# Editing a nanobody against sporulation protein YabP

Target, YabP from Clostridia: MEDKRFVQKGTKPHNVSIENREKMSITGVVNVISFDEESVIVETEMGILTVRGQGLHINKLNLDEGQVSLDGEIINLNYSEKGGLVSKSGGFISRMFR

Starting nanobody (VHH): DVQLVESGGGLVQAGGSLRLSCAASGFTVGDYLMYWGRQAPGKGREWVSGILPGGGGTAYASSVKGRFTISRDNAKNTLYLQMNNLKPEDTALYYCAKVGDSPDDNNYWGQGTQVTVSS

Predicted complex (target, then binder):
């Protein structure tokens, strides 16, 4: 163990697996924030995950188990802090430019 | 047994409106991610719109944003697609689909309802 601090008690593990850049499975999903054919944005236990691609579709969704699977051409993944999609906070914008 | 039955298609002039219905049985529409898709003659399937389970939210293909509205009525176990300002390129067989919640839960789709938009 690296240290004694709390590690997210009650938090489901977050994993991402990608097969051939065509299929993606995500665990530890709290919610689906938005989805279309070019992006899927999910809230996870470890932050906001934005998946960008082409022809993206969610082909399995179980929010009780925190699981999302999607198909399509996967181009990139990006994590941001959970506050990254909140509305008009000036602090949020300042943090984005760091 | 899961069954999805679409209705409400027809012939409409450009600029017109239609409301499609998808009557579901064998599951509760509010519990699953639901899609509308379409397939024009000689083309592949195109995703049109989706609605998350519960009160989660909706999404639309860029070609239909602002013109189409997905909704559901849990009391009638029915999914809807309100289509306004229809264009000839909206002509297609429209179908609804249930997205499974596990690898072993198959996705299901209906037979579809034809929408034809004349210019």
């Amino acid at each position: 163990m690296e240290d004694k601090r709390f590690v997210q008690k009650g938090t489901k593990p977050h994993n991402v697996s990608i097969e051939n850049r065509e299929k993606m499975s995500i665990t530890g999903v709290v919610n689906v924030i938005s989805f279309d054919e070019e992006s899927v944005i999910v809230e996870t236990e470890m932050g906001i995950l934005t998946v960008r691609g082409q022809g993206l579709h969610i082909n399995k969704l179980n929010l009780d188990e925190g699981q999302v699977s999607l198909d399509g051409e996967i181009i990139n993944l990006n994590y941001s802090e959970k506050g990254g999609l909140v509305s008009k906070s000036g602090g949020f914008i300042s943090r984005m430019f760091r | 047994d899961v069954q999805l039955v679409e209705s409400g298609g027809g012939l409409v002039q450009a600029g017109g409106s239609l409301r499609l219905s998808c009557a579901a049985s064998g599951f509760t529409v509010g519990d699953y991610l639901m899609y509308w898709g379409r397939q024009a003659p000689g083309k592949g399937r195109e995703w049109v719109s989706g609605i998350l389970p519960g009160g989660g939210g909706t999404a639309y293909a860029s070609s239909v944003k602002g013109r189409f509205t997905i909704s559901r009525d849990n009391a009638k176990n029915t999914l809807y697609l309100q289509m306004n300002n229809l264009k000839p390129e909206d002509t297609a067989l429209y179908y609804c689909a249930k997205v499974g919640d596990s690898p072993d839960d198959n996705n299901y789709w209906g037979q579809g309802t034809q929408v034809t938009v004349s210019s």

The site consists mostly of strands, spanning target N31 to E37 and H57 to N62. Numbering runs sequentially along each chain and follows no antibody scheme. All structures and binding outcomes here are computed predictions, with no assay behind them.

Target V32, F35, I58 and L61 form a hydrophobic patch covered by binder L33 in CDR1 and L52, P53 and A59 in CDR2. Binder Y35 hydrogen-bonds to the backbone of target I58, and framework W47 rests against target E37 and H57. CDR3 follows target N59 to N62, making several backbone hydrogen bonds.

Each round edits the parent, the best binder so far. Residues are the binder's unless marked as the target's.

## Round 1: D105G+N107D

The predicted verdict on D105G+N107D is a large loss. In the parent, both CDR3 residues hydrogen-bond to target K60, and N107 also bonds to the backbone of target N59. The variant has no reliable pose. Aspartate lacks asparagine's side-chain donor and glycine may loosen the loop, so either edit could be responsible.

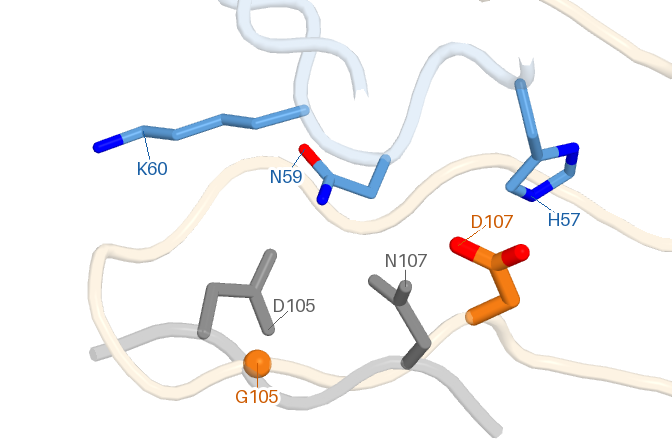
N107D and D105G with target H57, N59 and K60, showing old side chains in gray, new ones in orange and target residues in blue. The close-ups each come from a single predicted structure, whose polar contacts are dashed; only those that persist from model to model count as bonds in the text.

## Round 2: L33F+Y35F

The binder with L33F+Y35F is expected to bind far less avidly than the parent. L33 sits against target F35, I58 and L61, beside the bond from Y35 to the target backbone. The edits add bulk at the first position and remove the hydroxyl at the second. Either could matter, but the variant cannot be placed with confidence.

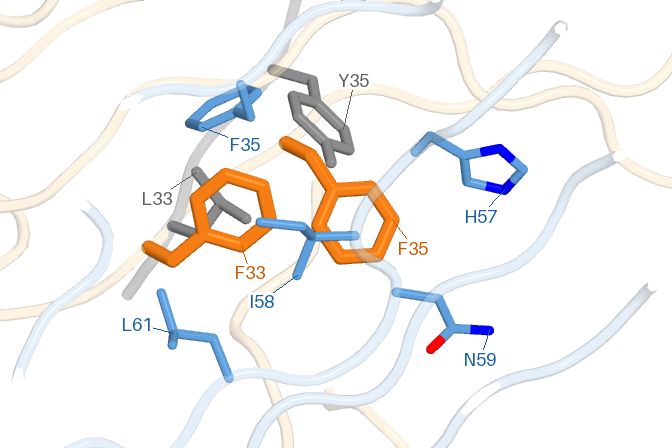
L33F and Y35F with target F35, H57, I58, N59 and L61.

## Round 3: Y35I+G100I

The modelled interaction between the target and the Y35I+G100I variant suffers badly. Isoleucine cannot replace the bond from Y35 to target I58, and its branched side chain may disturb the backbone pairing of G100 with target L61. No dependable pose emerges to test either idea.

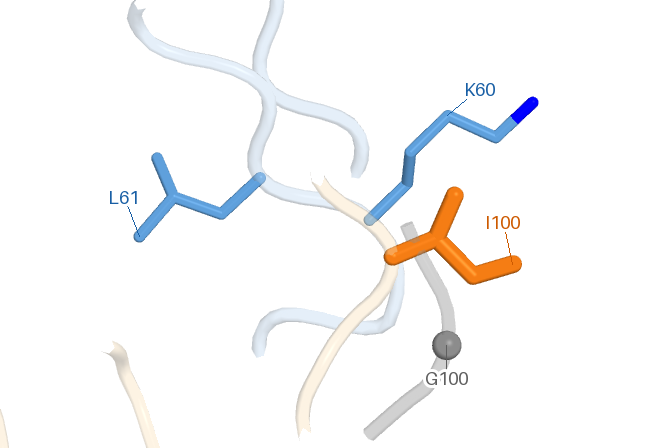
G100I with target K60 and L61.

## Round 4: P53M+D105W

P53M+D105W comes out as a large predicted loss. In the parent, P53 leans on target L61 and D105 makes a backbone hydrogen bond with target K60. Methionine gives up proline's rigidity, while tryptophan replaces a small acid near a lysine with a bulky ring. The new contacts are uncertain, and neither edit can be singled out.

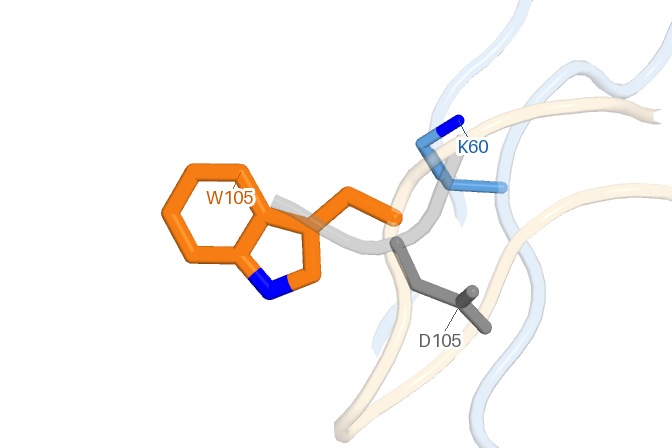
D105W with target K60, the variant overlaid on the parent's pose.

## Round 5: S102W

With S102W, the binder is predicted to hold the target less tightly than the parent does. S102 in CDR3 only grazes target K60, and the variant's placement is unclear. Since little direct contact is at stake, the likelier problem is fitting a large indole into this part of the loop.

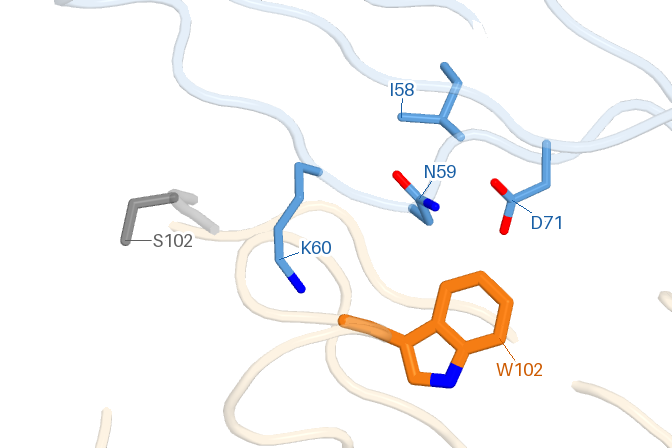
S102W overlaid on the parent's pose, with target I58, N59, K60 and D71.

## Round 6: L52F

The computed interaction suffers greatly with L52F. The parent's leucine lies against target V32 and F35, whereas the variant finds no convincing pose. Phenylalanine is also hydrophobic, which suggests that this spot is sensitive to size and shape.

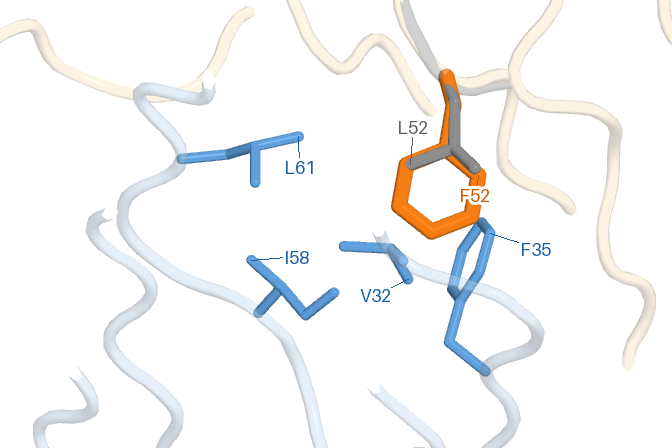
L52F overlaid on the parent's pose, with target V32, F35, I58 and L61.

## Round 7: G55N+S102G

The predicted verdict on G55N+S102G is a large gain. G55 in CDR2 has no consistent target contact, and N55 just brushes target N31. G102 turns serine's glancing contact with target K60 into a backbone hydrogen bond, while N107 loses its bond to that lysine. This round alone cannot divide the credit. Both edits carry forward into the new parent.

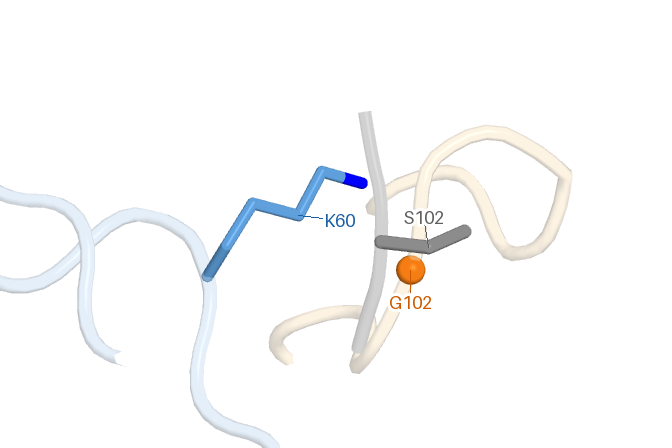
S102G with target K60.

## Round 8: Y35L+V99I+G102Y

The binder with Y35L+V99I+G102Y is expected to bind far more weakly than the parent. Leucine cannot make the Y35 bond to target I58. The other edits enlarge V99, which lies on target N59 and K60, and G102, which bonds to that same lysine. Crowding is plausible, though the variant gives no trustworthy pose.

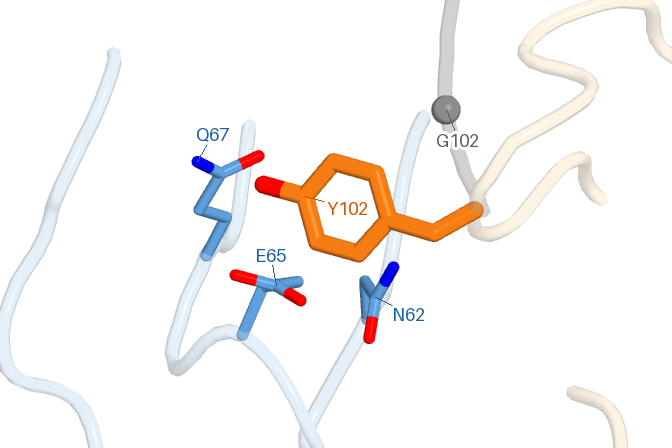
G102Y overlaid on the parent's pose, with target N62, E65 and Q67.

## Round 9: G100D+D101N+D105W

The modelled interaction suffers severely with G100D+D101N+D105W. The parent's backbone hydrogen bonds from positions 100, 101 and 105 to target L61, N62 and K60 all disappear, as does the one from G102. D100 and N101 merely skim the target, and W105 makes no lasting contact. Together, the edits seem to peel CDR3 off the strand.

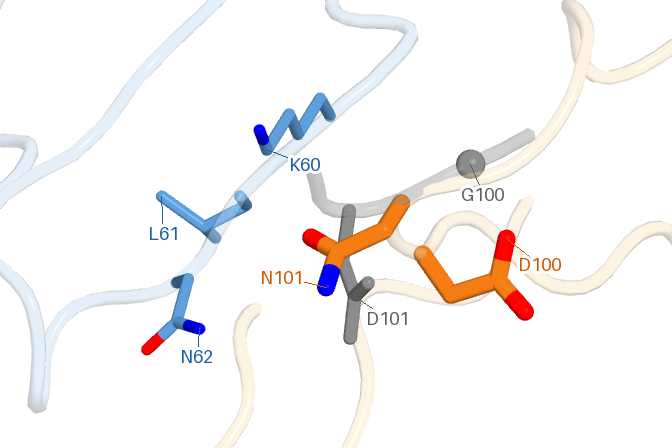
D101N and G100D with target K60, L61 and N62.

## Round 10: Y35S+D101E

Y35S+D101E registers as a predicted loss. S35 keeps a hydroxyl but appears too short to reach the backbone of target I58. E101 lies against target L61 and N62 without the backbone bond that D101 makes to the latter. W47 gains contact with target F35 and N107 regains its bond to target K60, evidently too little to compensate.

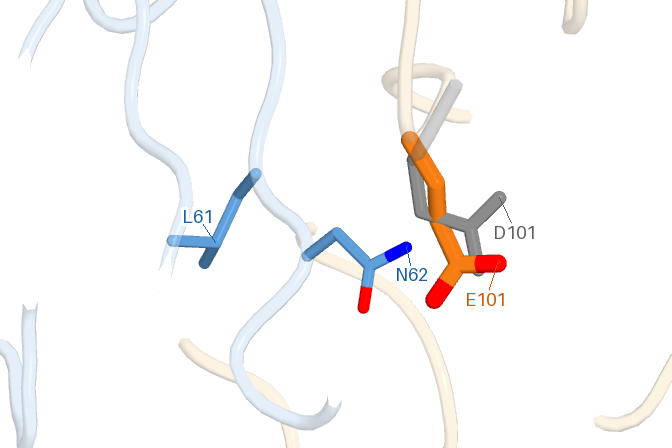
D101E with target L61 and N62.

## Round 11: L52V

The L52V binder is predicted to bind far less avidly than the parent. Its pose is unresolved, but valine probably falls short of target V32 and F35, which leucine reaches. With both a larger and a smaller hydrophobic residue faring badly as single edits, position 52 appears to need a close fit.

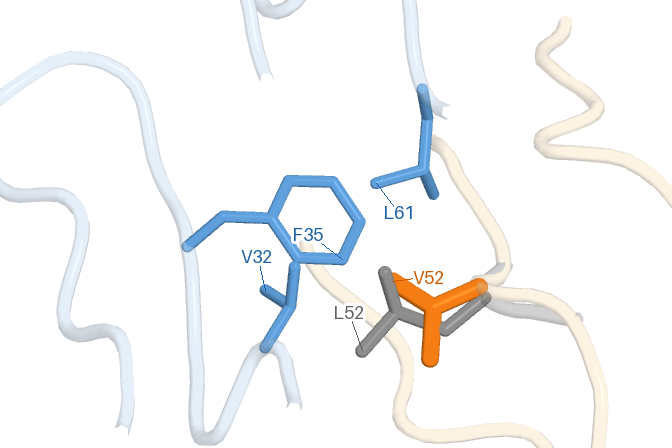
L52V overlaid on the parent's pose, with target V32, F35 and L61.

## Round 12: L33F+T58R+D101S

The computed interaction with the L33F+T58R+D101S variant suffers heavily. F33 keeps leucine's partners, target F35, I58 and L61. R58, like threonine, hardly meets target F35, and S101 preserves the packing and backbone bond with target N62. Elsewhere, N107 regains its bond to target K60, but Y35 loses its bond to target I58. The larger F33 may displace Y35, although the edits are not separated here.

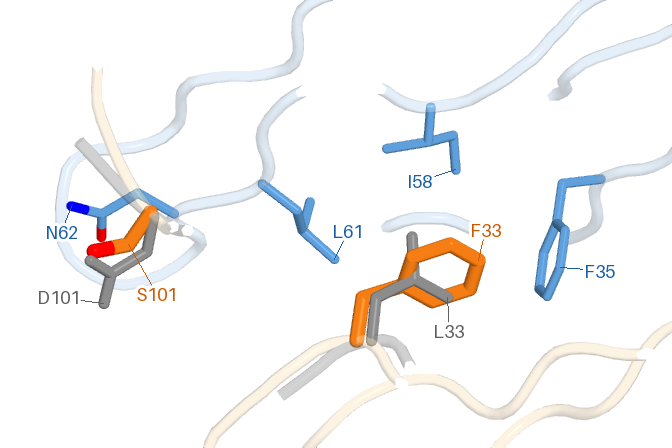
L33F and D101S with target F35, I58, L61 and N62.

## Round 13: Y35I+G100N

For Y35I+G100N, the predicted verdict is a loss. N100 retains glycine's backbone pairing with target L61, whereas I35 gives up the bond to target I58 and finds no stable partner. The contacts point toward the missing tyrosine, without clearing G100N.

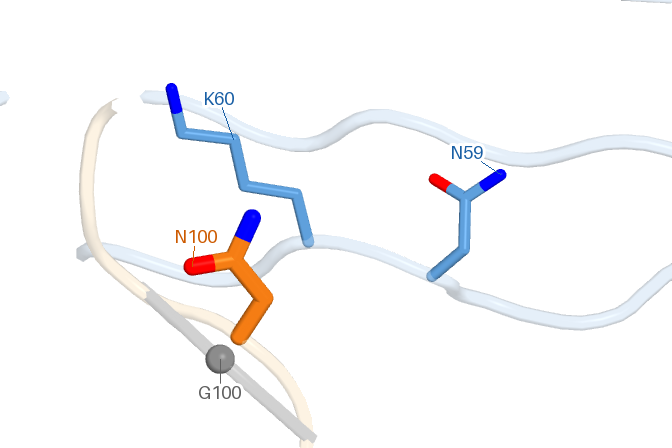
G100N with target N59 and K60.

## Round 14: L33Y+V99I

With L33Y+V99I, the expected binding is far weaker than the parent's. Tyrosine brings a ring and a polar hydroxyl to where L33 meets target F35, I58 and L61. Isoleucine adds a carbon where V99 meets target N59 and K60. Either might overfill its space, but the variant's placement is too uncertain to tell.

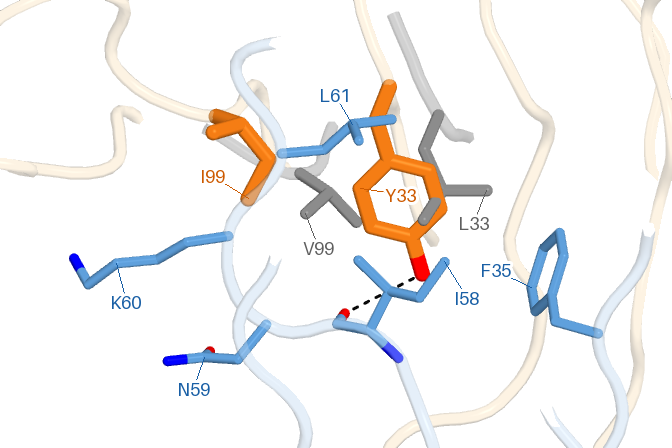
L33Y and V99I with target F35, I58, N59, K60 and L61.

## Round 15: G102S

The modelled interaction is essentially unaffected by G102S. Restoring serine reduces the backbone bond with target K60 to a light touch, while N107 recovers its own bond to that lysine, possibly an even trade. This variant differs from the start only by G55N, so that edit likely accounts for the gain in round 7. Its faint contact with target N31 does not explain why. The parent keeps G102.

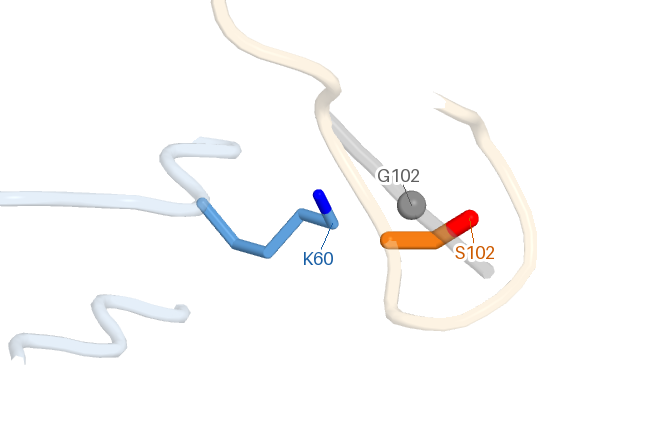
G102S with target K60.

## Round 16: G100P+G102S+P103D

G100P+G102S+P103D yields a predicted gain. Where P103 has no regular partner, D103 forms a salt bridge with target K60. P100 keeps the backbone bond to target L61, presumably through its carbonyl since proline has no amide hydrogen, and its ring may steady the loop. S102 again gives up the backbone bond to target K60, an edit that is neutral alone, so the benefit probably comes from one or both of the others. All three carry forward.

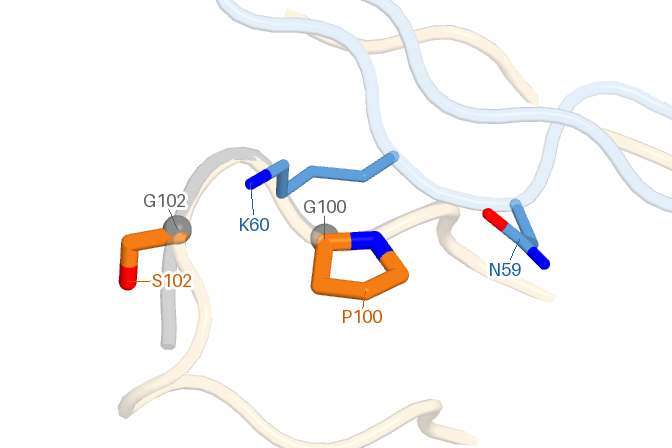
G100P and G102S with target N59 and K60.

## Round 17: P53L+P100Y

The binder with P53L+P100Y is expected to bind much less avidly than the parent. Both prolines engage target L61, P53 by packing and P100 through its backbone. The variant has no credible pose. Larger side chains may fit poorly around that leucine, but the two effects cannot be told apart.

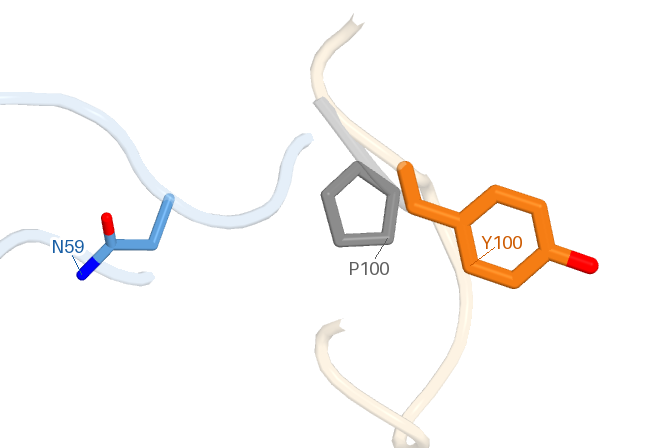
P100Y with target N59.

## Round 18: G57L

The computed interaction benefits from G57L. G57 in CDR2 scarcely reaches target F35, whereas L57 settles against target I33 and F35. W47 also gains contact with target F35. Leucine appears to bury more of the hydrophobic patch from a position that previously had no side chain. The edit joins the parent.

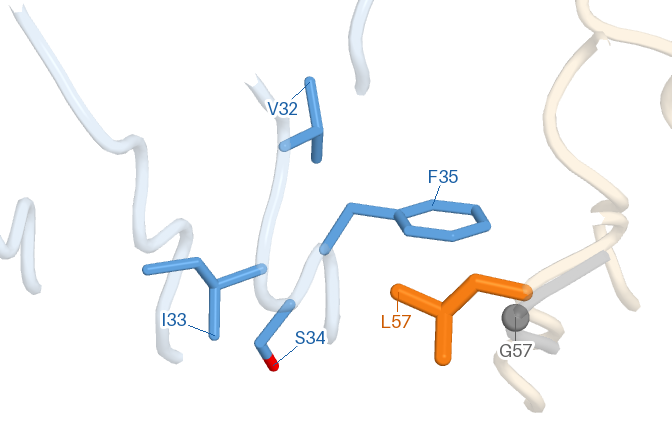
G57L with target V32, I33, S34 and F35.

## Round 19: L33W+L57Y+S102D

The predicted verdict on L33W+L57Y+S102D is a large loss. Between them, the parent's two leucines cover target I33, F35, I58 and L61, while S102 lightly touches target K60. Large aromatics may crowd the patch, and aspartate adds charge next to D101 and D103. Without a reliable pose, the cause stays open.

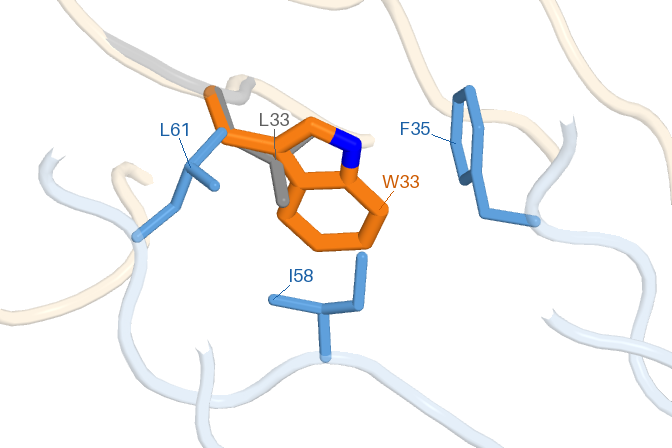
L33W overlaid on the parent's pose, with target F35, I58 and L61.

## The resulting design: G55N+G57L+G100P+P103D

The best design comes from round 18: DVQLVESGGGLVQAGGSLRLSCAASGFTVGDYLMYWGRQAPGKGREWVSGILPGNGLTAYASSVKGRFTISRDNAKNTLYLQMNNLKPEDTALYYCAKVPDSDDDNNYWGQGTQVTVSS

It is predicted to bind far better than the start, and its interface is modelled with confidence. Position 102 is back to serine.

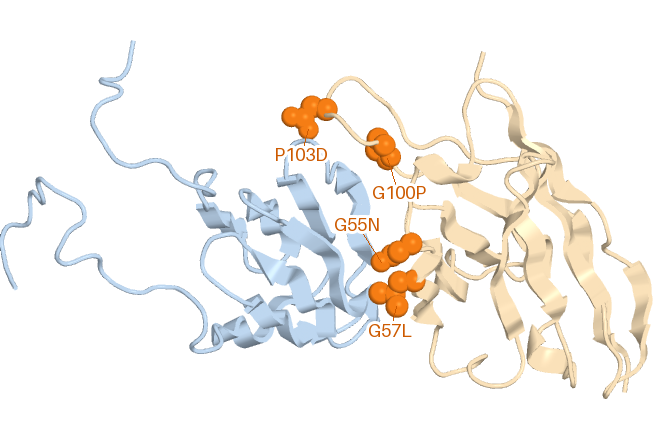
The whole final complex, with the target in pale blue, the binder in pale orange and side chains that differ from the start as orange spheres.

## What YabP wants from a binder

Over the hydrophobic patch around target F35, the predictions favor leucines at binder positions 33, 52 and 57, supported by W47, P53 and A59. Single edits back L52 and L57, while the case for L33 rests on combined edits. Y35 supplies the reach and hydroxyl to bond with the backbone of target I58. N55 is also favored, for reasons the contacts leave unclear.

Along target N59 to N62, they favor a CDR3 that keeps V99 packed and holds its backbone bonds from positions 100 and 101 to target L61 and N62. The best version combines P100 with an acidic D103 facing target K60. Position 102 does about equally well with glycine or serine.

The predictions argue against resizing L52 or placing tryptophan at 102. With less certainty, because those edits come in groups, they also disfavor aromatics at 33, replacing Y35 or P53, and bulky residues at 100 or 105.